Nanobody variants against a bacterial carrier domain-containing protein

Target: MTSTEHEKTQRDEQARAAISELLARIAPGNDLDAIPPDADLRTELDLDSMDFLGFVVGLDDKVGVAVPEEDYPKLTTMRGAVEYVASHLPGPR

Starting nanobody, numbered sequentially like the target: QVQLVESVGGLVQPGDSLRLSCAASGPNIDVLSMAWFRQVPGKEREFVSHILLDFWIDYADSVEGRFTISRDSAKRTVYLQMNTLAPEDTAAYYCAAFAKDLLRRRLLGPSYSWGQGTLVTVSS

The predicted pose of the binder on its target:
């Protein structure tokens, strides 16, 4: 594994952990690991629009990822959310 | 800080329509979403409708099909068109906005900023 691949894996793991922690609080009683990566989280977790807003706000609070409104559709699947958050995590500098 | 100014409500008859508006103001703010809540005296404030940009609109079951939420193109004013009003719709209606101060990256906390409330009375 190259240094760049190691860093990407670490960002993916950090992103997934943050997302999972937030969604577990927003929609308790769901098995997040059982959700297919491309399934619509809104349907799978029975989210309403205020829950989704809480998720977006939570990403900024928890990991410093501010999501502009045009990017909200990218966060509707686990795969999309992880990729988005991982690519937008603040760097070590 | 976001300031919200709600339109005047009114006294109407069953079956009538009424349109409420709420304008958000403040320097250097990004209004992410706007919502309407209502409260009957002595009861908890209840959700009515929420609009998250052009991405997502929700309604409480009790108003779906009768109420319509919308925003203007500047996304700083929200409207609530209330059709087929019934006495059970009598309440103080509150506008709420969730906004982010982009210059400070400070959110208005986990809750909305609230308007002053406006009374809608549907005679029985």
């Amino acid at each position: 594994m190259t240094s760049t691949e190691h860093e990407k894996t670490q960002r993916d793991e950090q992103a997934r952990a943050a997302i999972s922690e937030l969604l577990a609080r927003i929609a308790p009683g769901n098995d997040l690991d059982a959700i297919p990566p491309d399934a619509d989280l809104r349907t799978e977790l029975d989210l309403d629009s205020m829950d989704f807003l809480g998720f977006v706000v939570g990403l900024d609070d928890k990991v410093g990822v501010a999501v502009p409104e045009e990017d909200y559709p990218k966060l509707t699947t686990m795969r999309g959310a992880v990729e988005y958050v991982a690519s937008h995590l603040p760097g070590p500098r | 800080q976001v300031q919200l100014v709600e339109s005047v409500g009114g006294l109407v008859q069953p079956g009538d329509s009424l349109r409420l508006s709420c304008a958000a103001s403040g320097p250097n703010i990004d209004v992410l979403s706007m919502a309407w809540f209502r409260q009957v005296p002595g009861k908890e404030r209840e959700f009515v409708s929420h609009i998250l940009l052009d991405f997502w609109i929700d309604y409480a079951d009790s108003v779906e099909g009768r109420f319509t939420i919308s925003r203007d193109s500047a996304k700083r004013t929200v409207y609530l068109q209330m059709n087929t009003l019934a006495p059970e719709d009598t309440a103080a209606y509150y506008c709420a906005a969730f906004a982010k101060d982009l210059l400070r990256r400070r959110l208005l906390g986990p809750s909305y900023s609230w308007g002053q409330g406006t009374l809608v009375t549907v005679s029985s």

All structures and outcomes here come from computation, not from measurement.

1. The starting design, the first parent, has no reliable pose, so the contacts of its L32 (CDR1) and H50 (CDR2) are unknown. How do L32W and H50I alter the predicted interaction? Result: It is diminished, and the parent stays. The variant also lacks a dependable pose, so contacts offer no explanation.

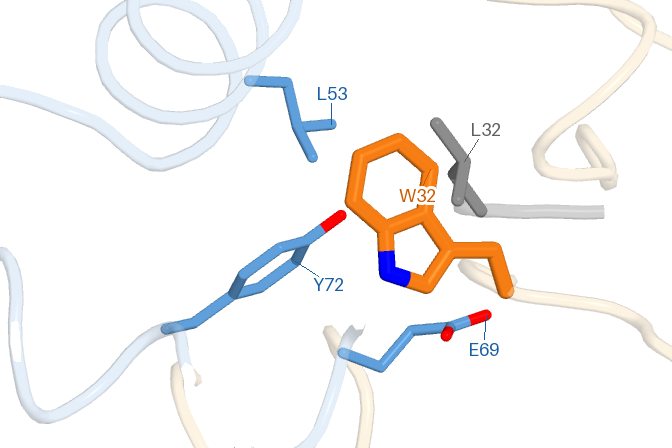
L32W near target L53, E69 and Y72, with the old side chain gray, the new one orange and target residues blue. The close-ups each come from a single predicted structure, whose polar contacts are dashed; some don't hold up in repeat predictions, and the text doesn't count them.

2. The binder's L52 and F55, both in CDR2, likewise have no established partners. How does L52V with F55H look for binding? Result: Poor; predicted binding deteriorates, and the parent stays. Both side chains shrink, but without a trustworthy pose the cause is unclear.

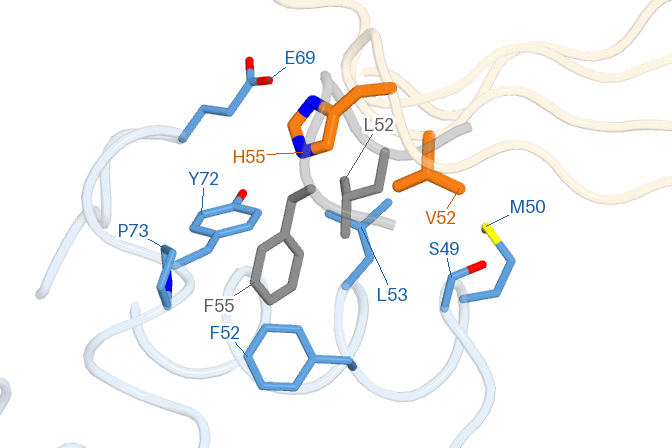
L52V and F55H with target F52, L53, Y72 and P73.

3. The binder's Y112 lies in CDR3, its contacts unknown. Would ordering Y112F be expected to give a better binder? Result: Yes, and it becomes the parent. A credible pose emerges, with F112 against target M50. Removing the hydroxyl probably suits this nonpolar neighbor.

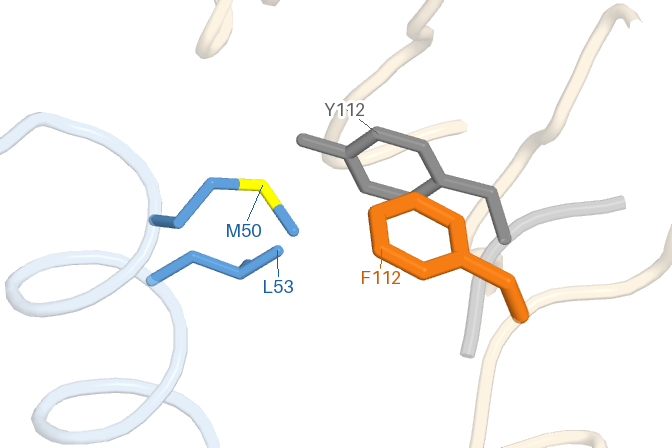
Y112F with target M50 and L53.

4. The binder's L32 rests on target L53, and its L52 on target F52, L53 and Y72. What do L32Y and L52N do to the modelled interaction? Result: It is greatly diminished, and the parent stays. The pose becomes uncertain. A polar asparagine may suit the hydrophobic patch poorly, or tyrosine may crowd it.

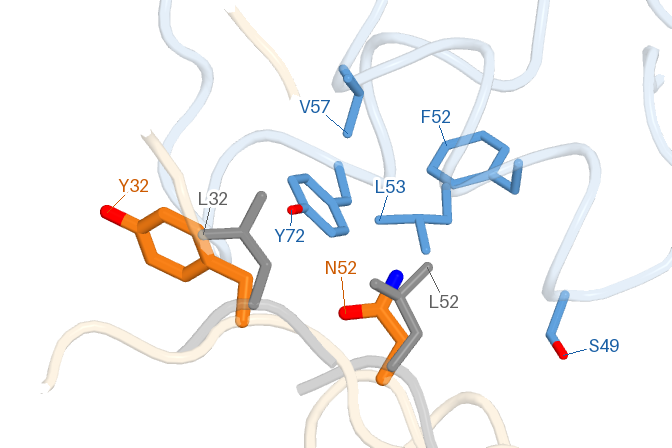
L32Y and L52N, laid onto the parent's pose, with target F52, L53 and Y72.

5. In CDR2, the binder's L53 lies against target E69 and Y72, while R105 in CDR3 has no consistent partner. What is the outlook for L53G with R105G? Result: Promising; predicted binding improves, and both carry forward. G53 only grazes target E69 and G105 brushes target D60, while framework F37 and F47 now reach target M50. The glycines may let the loops settle differently, though neither can be credited alone.

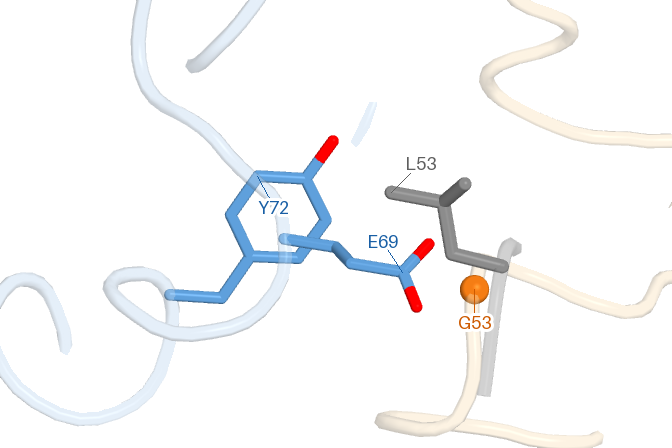
L53G with target E69 and Y72.

6. The binder's F55 nestles against target R42, F52, Y72, P73 and T76. Its D58, also in CDR2, hydrogen-bonds to target S49 and sits near the like-charged target D48. Should F55Y with D58R make a better binder? Result: No, a much worse one is predicted, and the parent stays. Y55 hydrogen-bonds to target R42 but leaves T76, and R58 forms a salt bridge with target D48 but gives up S49. The new polar bonds apparently cannot replace what is lost.

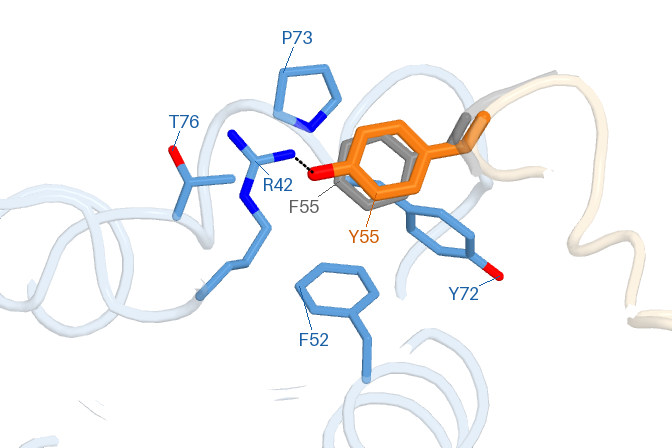
F55Y with target R42, F52, Y72, P73 and T76.

7. In CDR3, the binder's F98 covers target L53 and V57, and K100 skims target D60 and A66. How do F98R and K100R alter the computed interaction? Result: It is enhanced, and both enter the parent. R98 keeps only slight contact with target L53 and V57, while R100 forms a salt bridge with target D60 and leans on A66. That pairing may outweigh the lost packing, but the mutations are not separated.

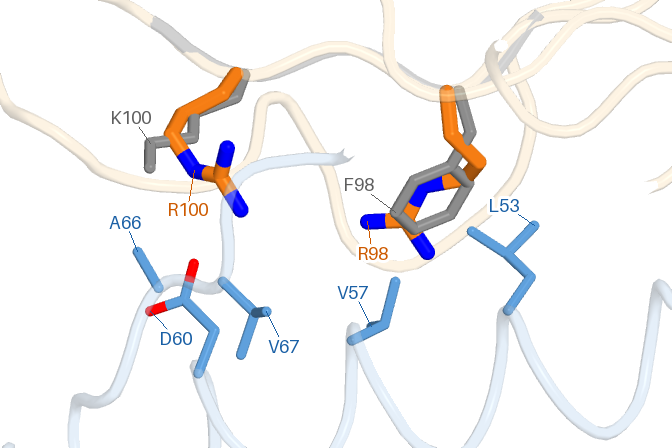
F98R and K100R with target L53, V57, D60 and A66.

8. The binder's W56, in CDR2, spreads across target R42, L47, D48, S49 and F52. How does W56S look for binding? Result: Very poor; predicted binding falls sharply, and the parent stays. No reliable pose remains. This single mutation suggests that a small polar residue cannot cover the surface that tryptophan does.

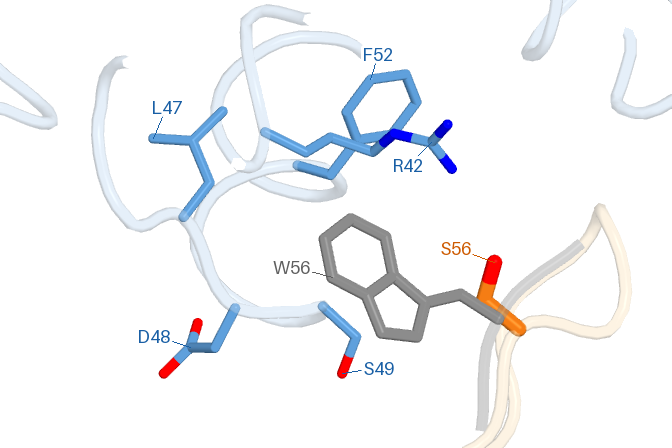
W56S, laid onto the parent's pose, with target R42, L47, D48, S49 and F52.

9. The binder's S111, in CDR3, makes no lasting contact with the target. Would ordering S111G be expected to give a better binder? Result: No, a roughly equivalent one, so the parent stays. G111 is also out of contact, which probably explains the tolerance.

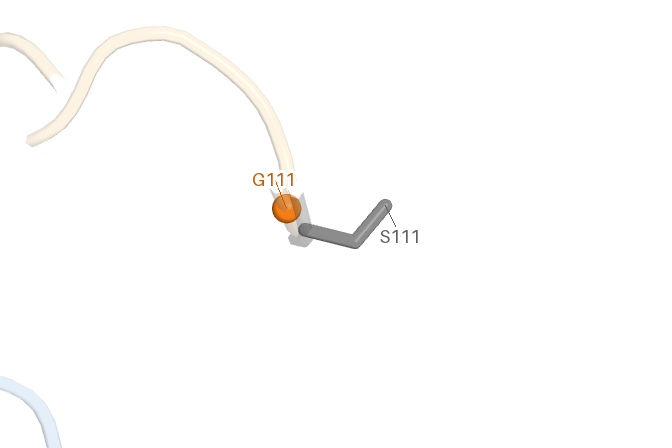
S111G, with no target residue close enough to draw.

10. The binder's W56 covers target R42, L47, D48, S49 and F52, and its D58 hydrogen-bonds to target S49. How do W56F and D58Q alter the predicted interaction? Result: They leave it essentially unaltered, and the parent stays. F56 keeps those partners except L47, and Q58 preserves the bonds to S49. Binder L32 and R98 settle onto target L53, and the L32 backbone hydrogen-bonds to target Y72. Both replacements seem able to fill the old roles.

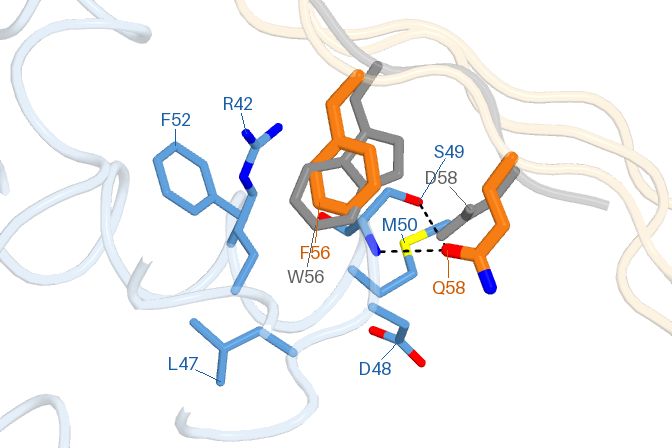
W56F and D58Q with target R42, D48, S49 and F52.

11. The binder's L32 lightly touches target L53, V57 and Y72, while its R100 pairs with target D60 and rests on A66. What are the prospects for L32M with R100D? Result: Very poor; modelled binding deteriorates badly, and the parent stays. M32 lies against target Y72, D100 has no stable partner, and binder L52 loses target F52. An aspartate may be repelled by target D60, although M32 could share the blame.

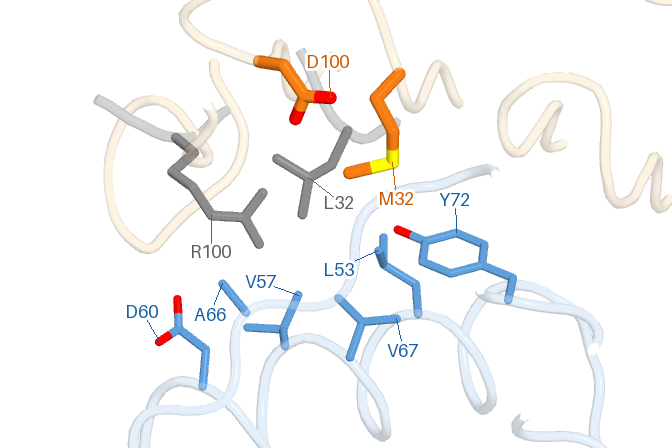
L32M and R100D with target L53, D60, A66 and Y72.

12. The binder's L32 grazes target L53, V57 and Y72, and its D58 bonds to the side chain and backbone of target S49. Should L32K with D58G make a better binder? Result: No, the prediction is far worse, and the parent stays. The pose is no longer dependable. Glycine has no side chain to bond with S49, and lysine brings charge to a largely nonpolar patch; either could be responsible.

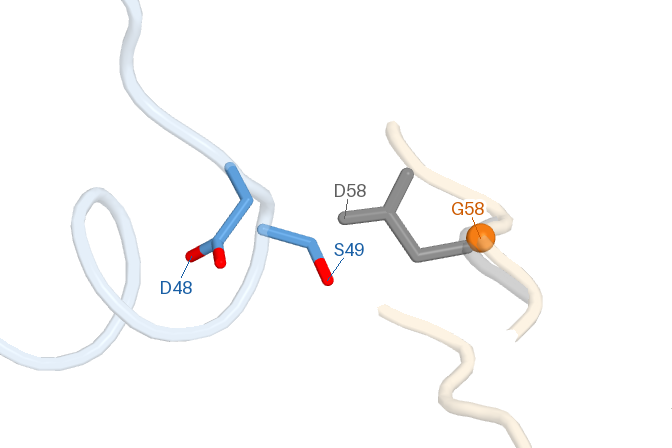
D58G, laid onto the parent's pose, with target D48 and S49.

13. The binder's F55 contacts target R42, F52, Y72, P73 and T76, whereas R106 in CDR3 has no regular partner. What do F55Y and R106N do to the computed interaction? Result: It is diminished, and the parent stays. N106 remains out of contact, and Y55 again gains a hydrogen bond to target R42 while losing T76. Both variants containing F55Y fare worse, suggesting that the hydroxyl fits poorly, though it is never tested alone.

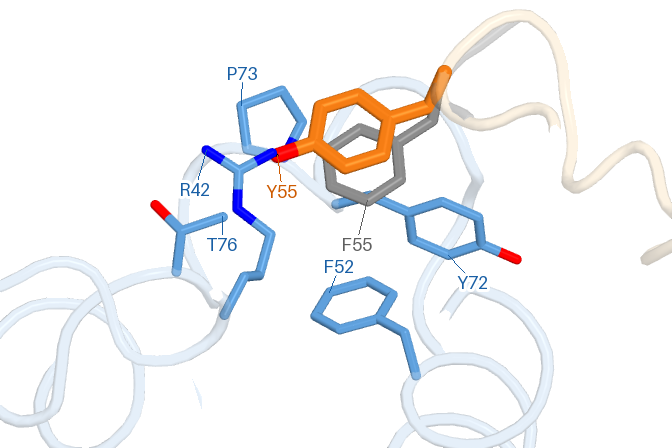
F55Y with target R42, F52, Y72, P73 and T76.

14. In CDR2, the backbone of binder D54 hydrogen-bonds to target E69, despite their like charges. In CDR3, binder L107 rests on target V57. How does D54E with L107A look for binding? Result: Poor; predicted binding weakens, and the parent stays. E54 merely brushes E69, and A107 loses contact. Binder R98 moves onto target V57, but binder F112 leaves target L53. The lost packing and hydrogen bond are both plausible causes.

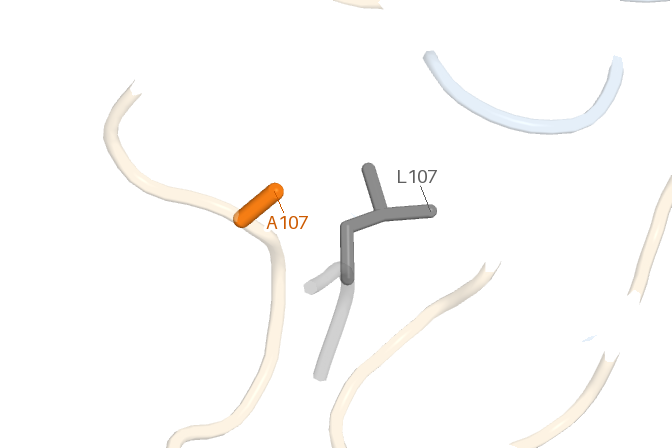
L107A, with the parent laid onto the variant's pose and no target residue close enough to draw.

15. The binder's L52 sits against target F52, L53 and Y72, and its W56 against target R42, L47, D48, S49 and F52. Would ordering L52M with W56E be expected to give a better binder? Result: No, a worse one, so the parent stays. M52 keeps its partners and adds target V56. E56 forms a salt bridge with target R42 but otherwise retains only S49. Despite small packing gains by binder L32 and D58, the charge pair probably cannot replace broad nonpolar coverage.

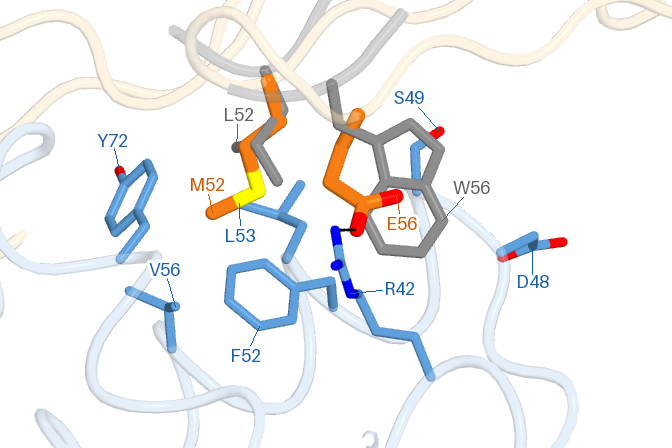
L52M and W56E with target R42, S49, F52, L53, V56 and Y72.

16. The binder's S33, in CDR1, touches target L53, and its R100 engages target D60 and A66. How do S33Y and R100L alter the modelled interaction? Result: It is greatly diminished, and the parent stays. Y33 contacts target M50 and L53, L100 lies on target P68, and binder R106 takes over the salt bridge to D60. Binder F37 and F47 lose target M50, and binder H50 loses target L53, so the bulky tyrosine may be displacing its neighbors.

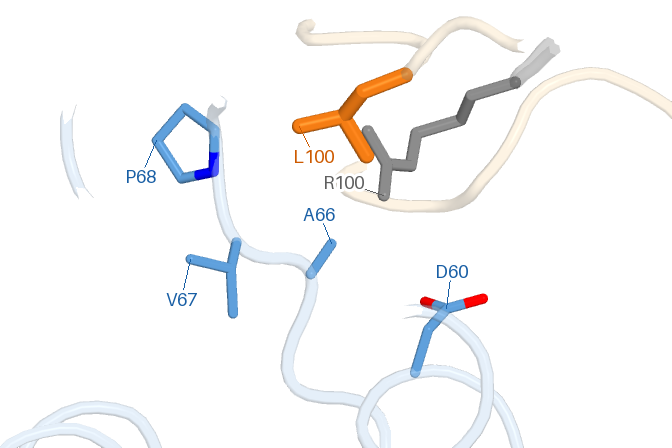
R100L with target D60, A66, V67 and P68.

17. The binder's S33 meets target L53, while its W56 spans target R42, L47, D48, S49 and F52. What is the outlook for S33Y with W56Y? Result: Very poor; predicted binding drops steeply, and the parent stays. No convincing pose is found. S33Y is shared with the previous variant, which points toward crowding at 33 without clearing Y56.

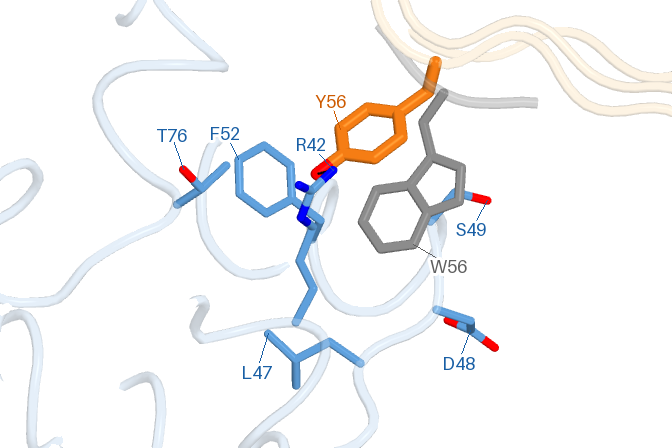
W56Y with target R42, L47, D48, S49 and F52.

18. The binder's W56 lies over target R42, L47, D48, S49 and F52, and its R100 pairs with target D60 and touches A66. Should W56M with R100L make a better binder? Result: Yes, a better one is predicted, and both carry forward. M56 keeps all those partners but L47, while L100 just grazes A66. Binder L32 gains target E69, which binder D30 also approaches despite its like charge. Binder D58 now packs against target D48, and binder F37 leaves target M50. Flexible methionine may allow a better fit, though neither mutation is isolated. The R100 salt bridge appears dispensable, casting more suspicion on S33Y in variant 16.

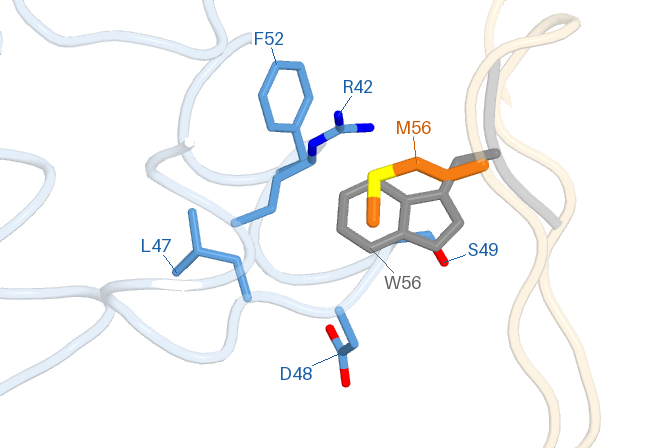
W56M with target R42, L47, D48, S49 and F52.

19. The binder's M56 contacts target R42, D48, S49 and F52, and its D58 hydrogen-bonds to target S49. How do M56Q and D58H alter the predicted interaction? Result: It is greatly diminished, and the parent stays. The pose becomes unreliable. Glutamine may be too polar beside target F52, or histidine may be unable to reproduce the bonds to S49.

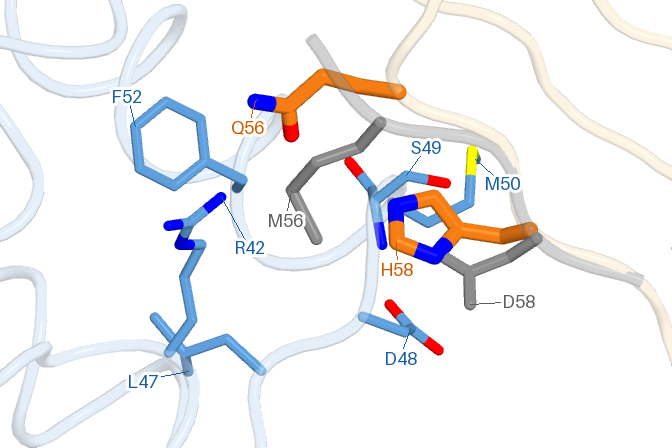
M56Q and D58H, laid onto the parent's pose, with target R42, D48, S49 and F52.

Variant 18 is the best overall, with a confidently modelled interface and far better predicted binding than the start. It carries L53G, W56M, F98R, K100L (by way of arginine), R105G and Y112F.

Final sequence: QVQLVESVGGLVQPGDSLRLSCAASGPNIDVLSMAWFRQVPGKEREFVSHILGDFMIDYADSVEGRFTISRDSAKRTVYLQMNTLAPEDTAAYYCAARALDLLRGRLLGPSFSWGQGTLVTVSS

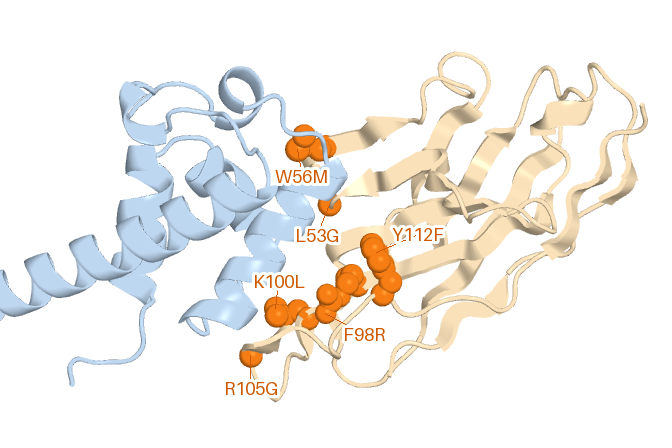
The final complex, with the target pale blue, the binder pale orange and side chains that differ from the start as orange spheres.

The predictions favor nonpolar coverage of the target's helical surface around M50, F52, L53, V57 and Y72. CDR2 carries much of it, with leucine at binder position 52, phenylalanine at 55, and a sizeable hydrophobic residue at 56, where methionine, tryptophan and phenylalanine all appear workable. Binder F47 and F112 cover target M50, and binder L107 meets target V57. Only Y112F is a gain traced to a single mutation.

Around this core, the models favor a hydrogen-bonding partner for target S49 at binder 58, either aspartate or glutamine, alongside binder H50. Positive residues meet the target's acids in the final model: binder R106 pairs with D60, and framework R71 and K75 with E69.

The predictions disfavor serine at binder 56. Less certainly, because these changes come in pairs, they argue against other polar residues there, tyrosine at 33 or 55, aspartate at 100, and replacing the leucines at 32, 52 or 107. Variants that gain a salt bridge or hydrogen bond while surrendering established packing repeatedly fare worse in these models.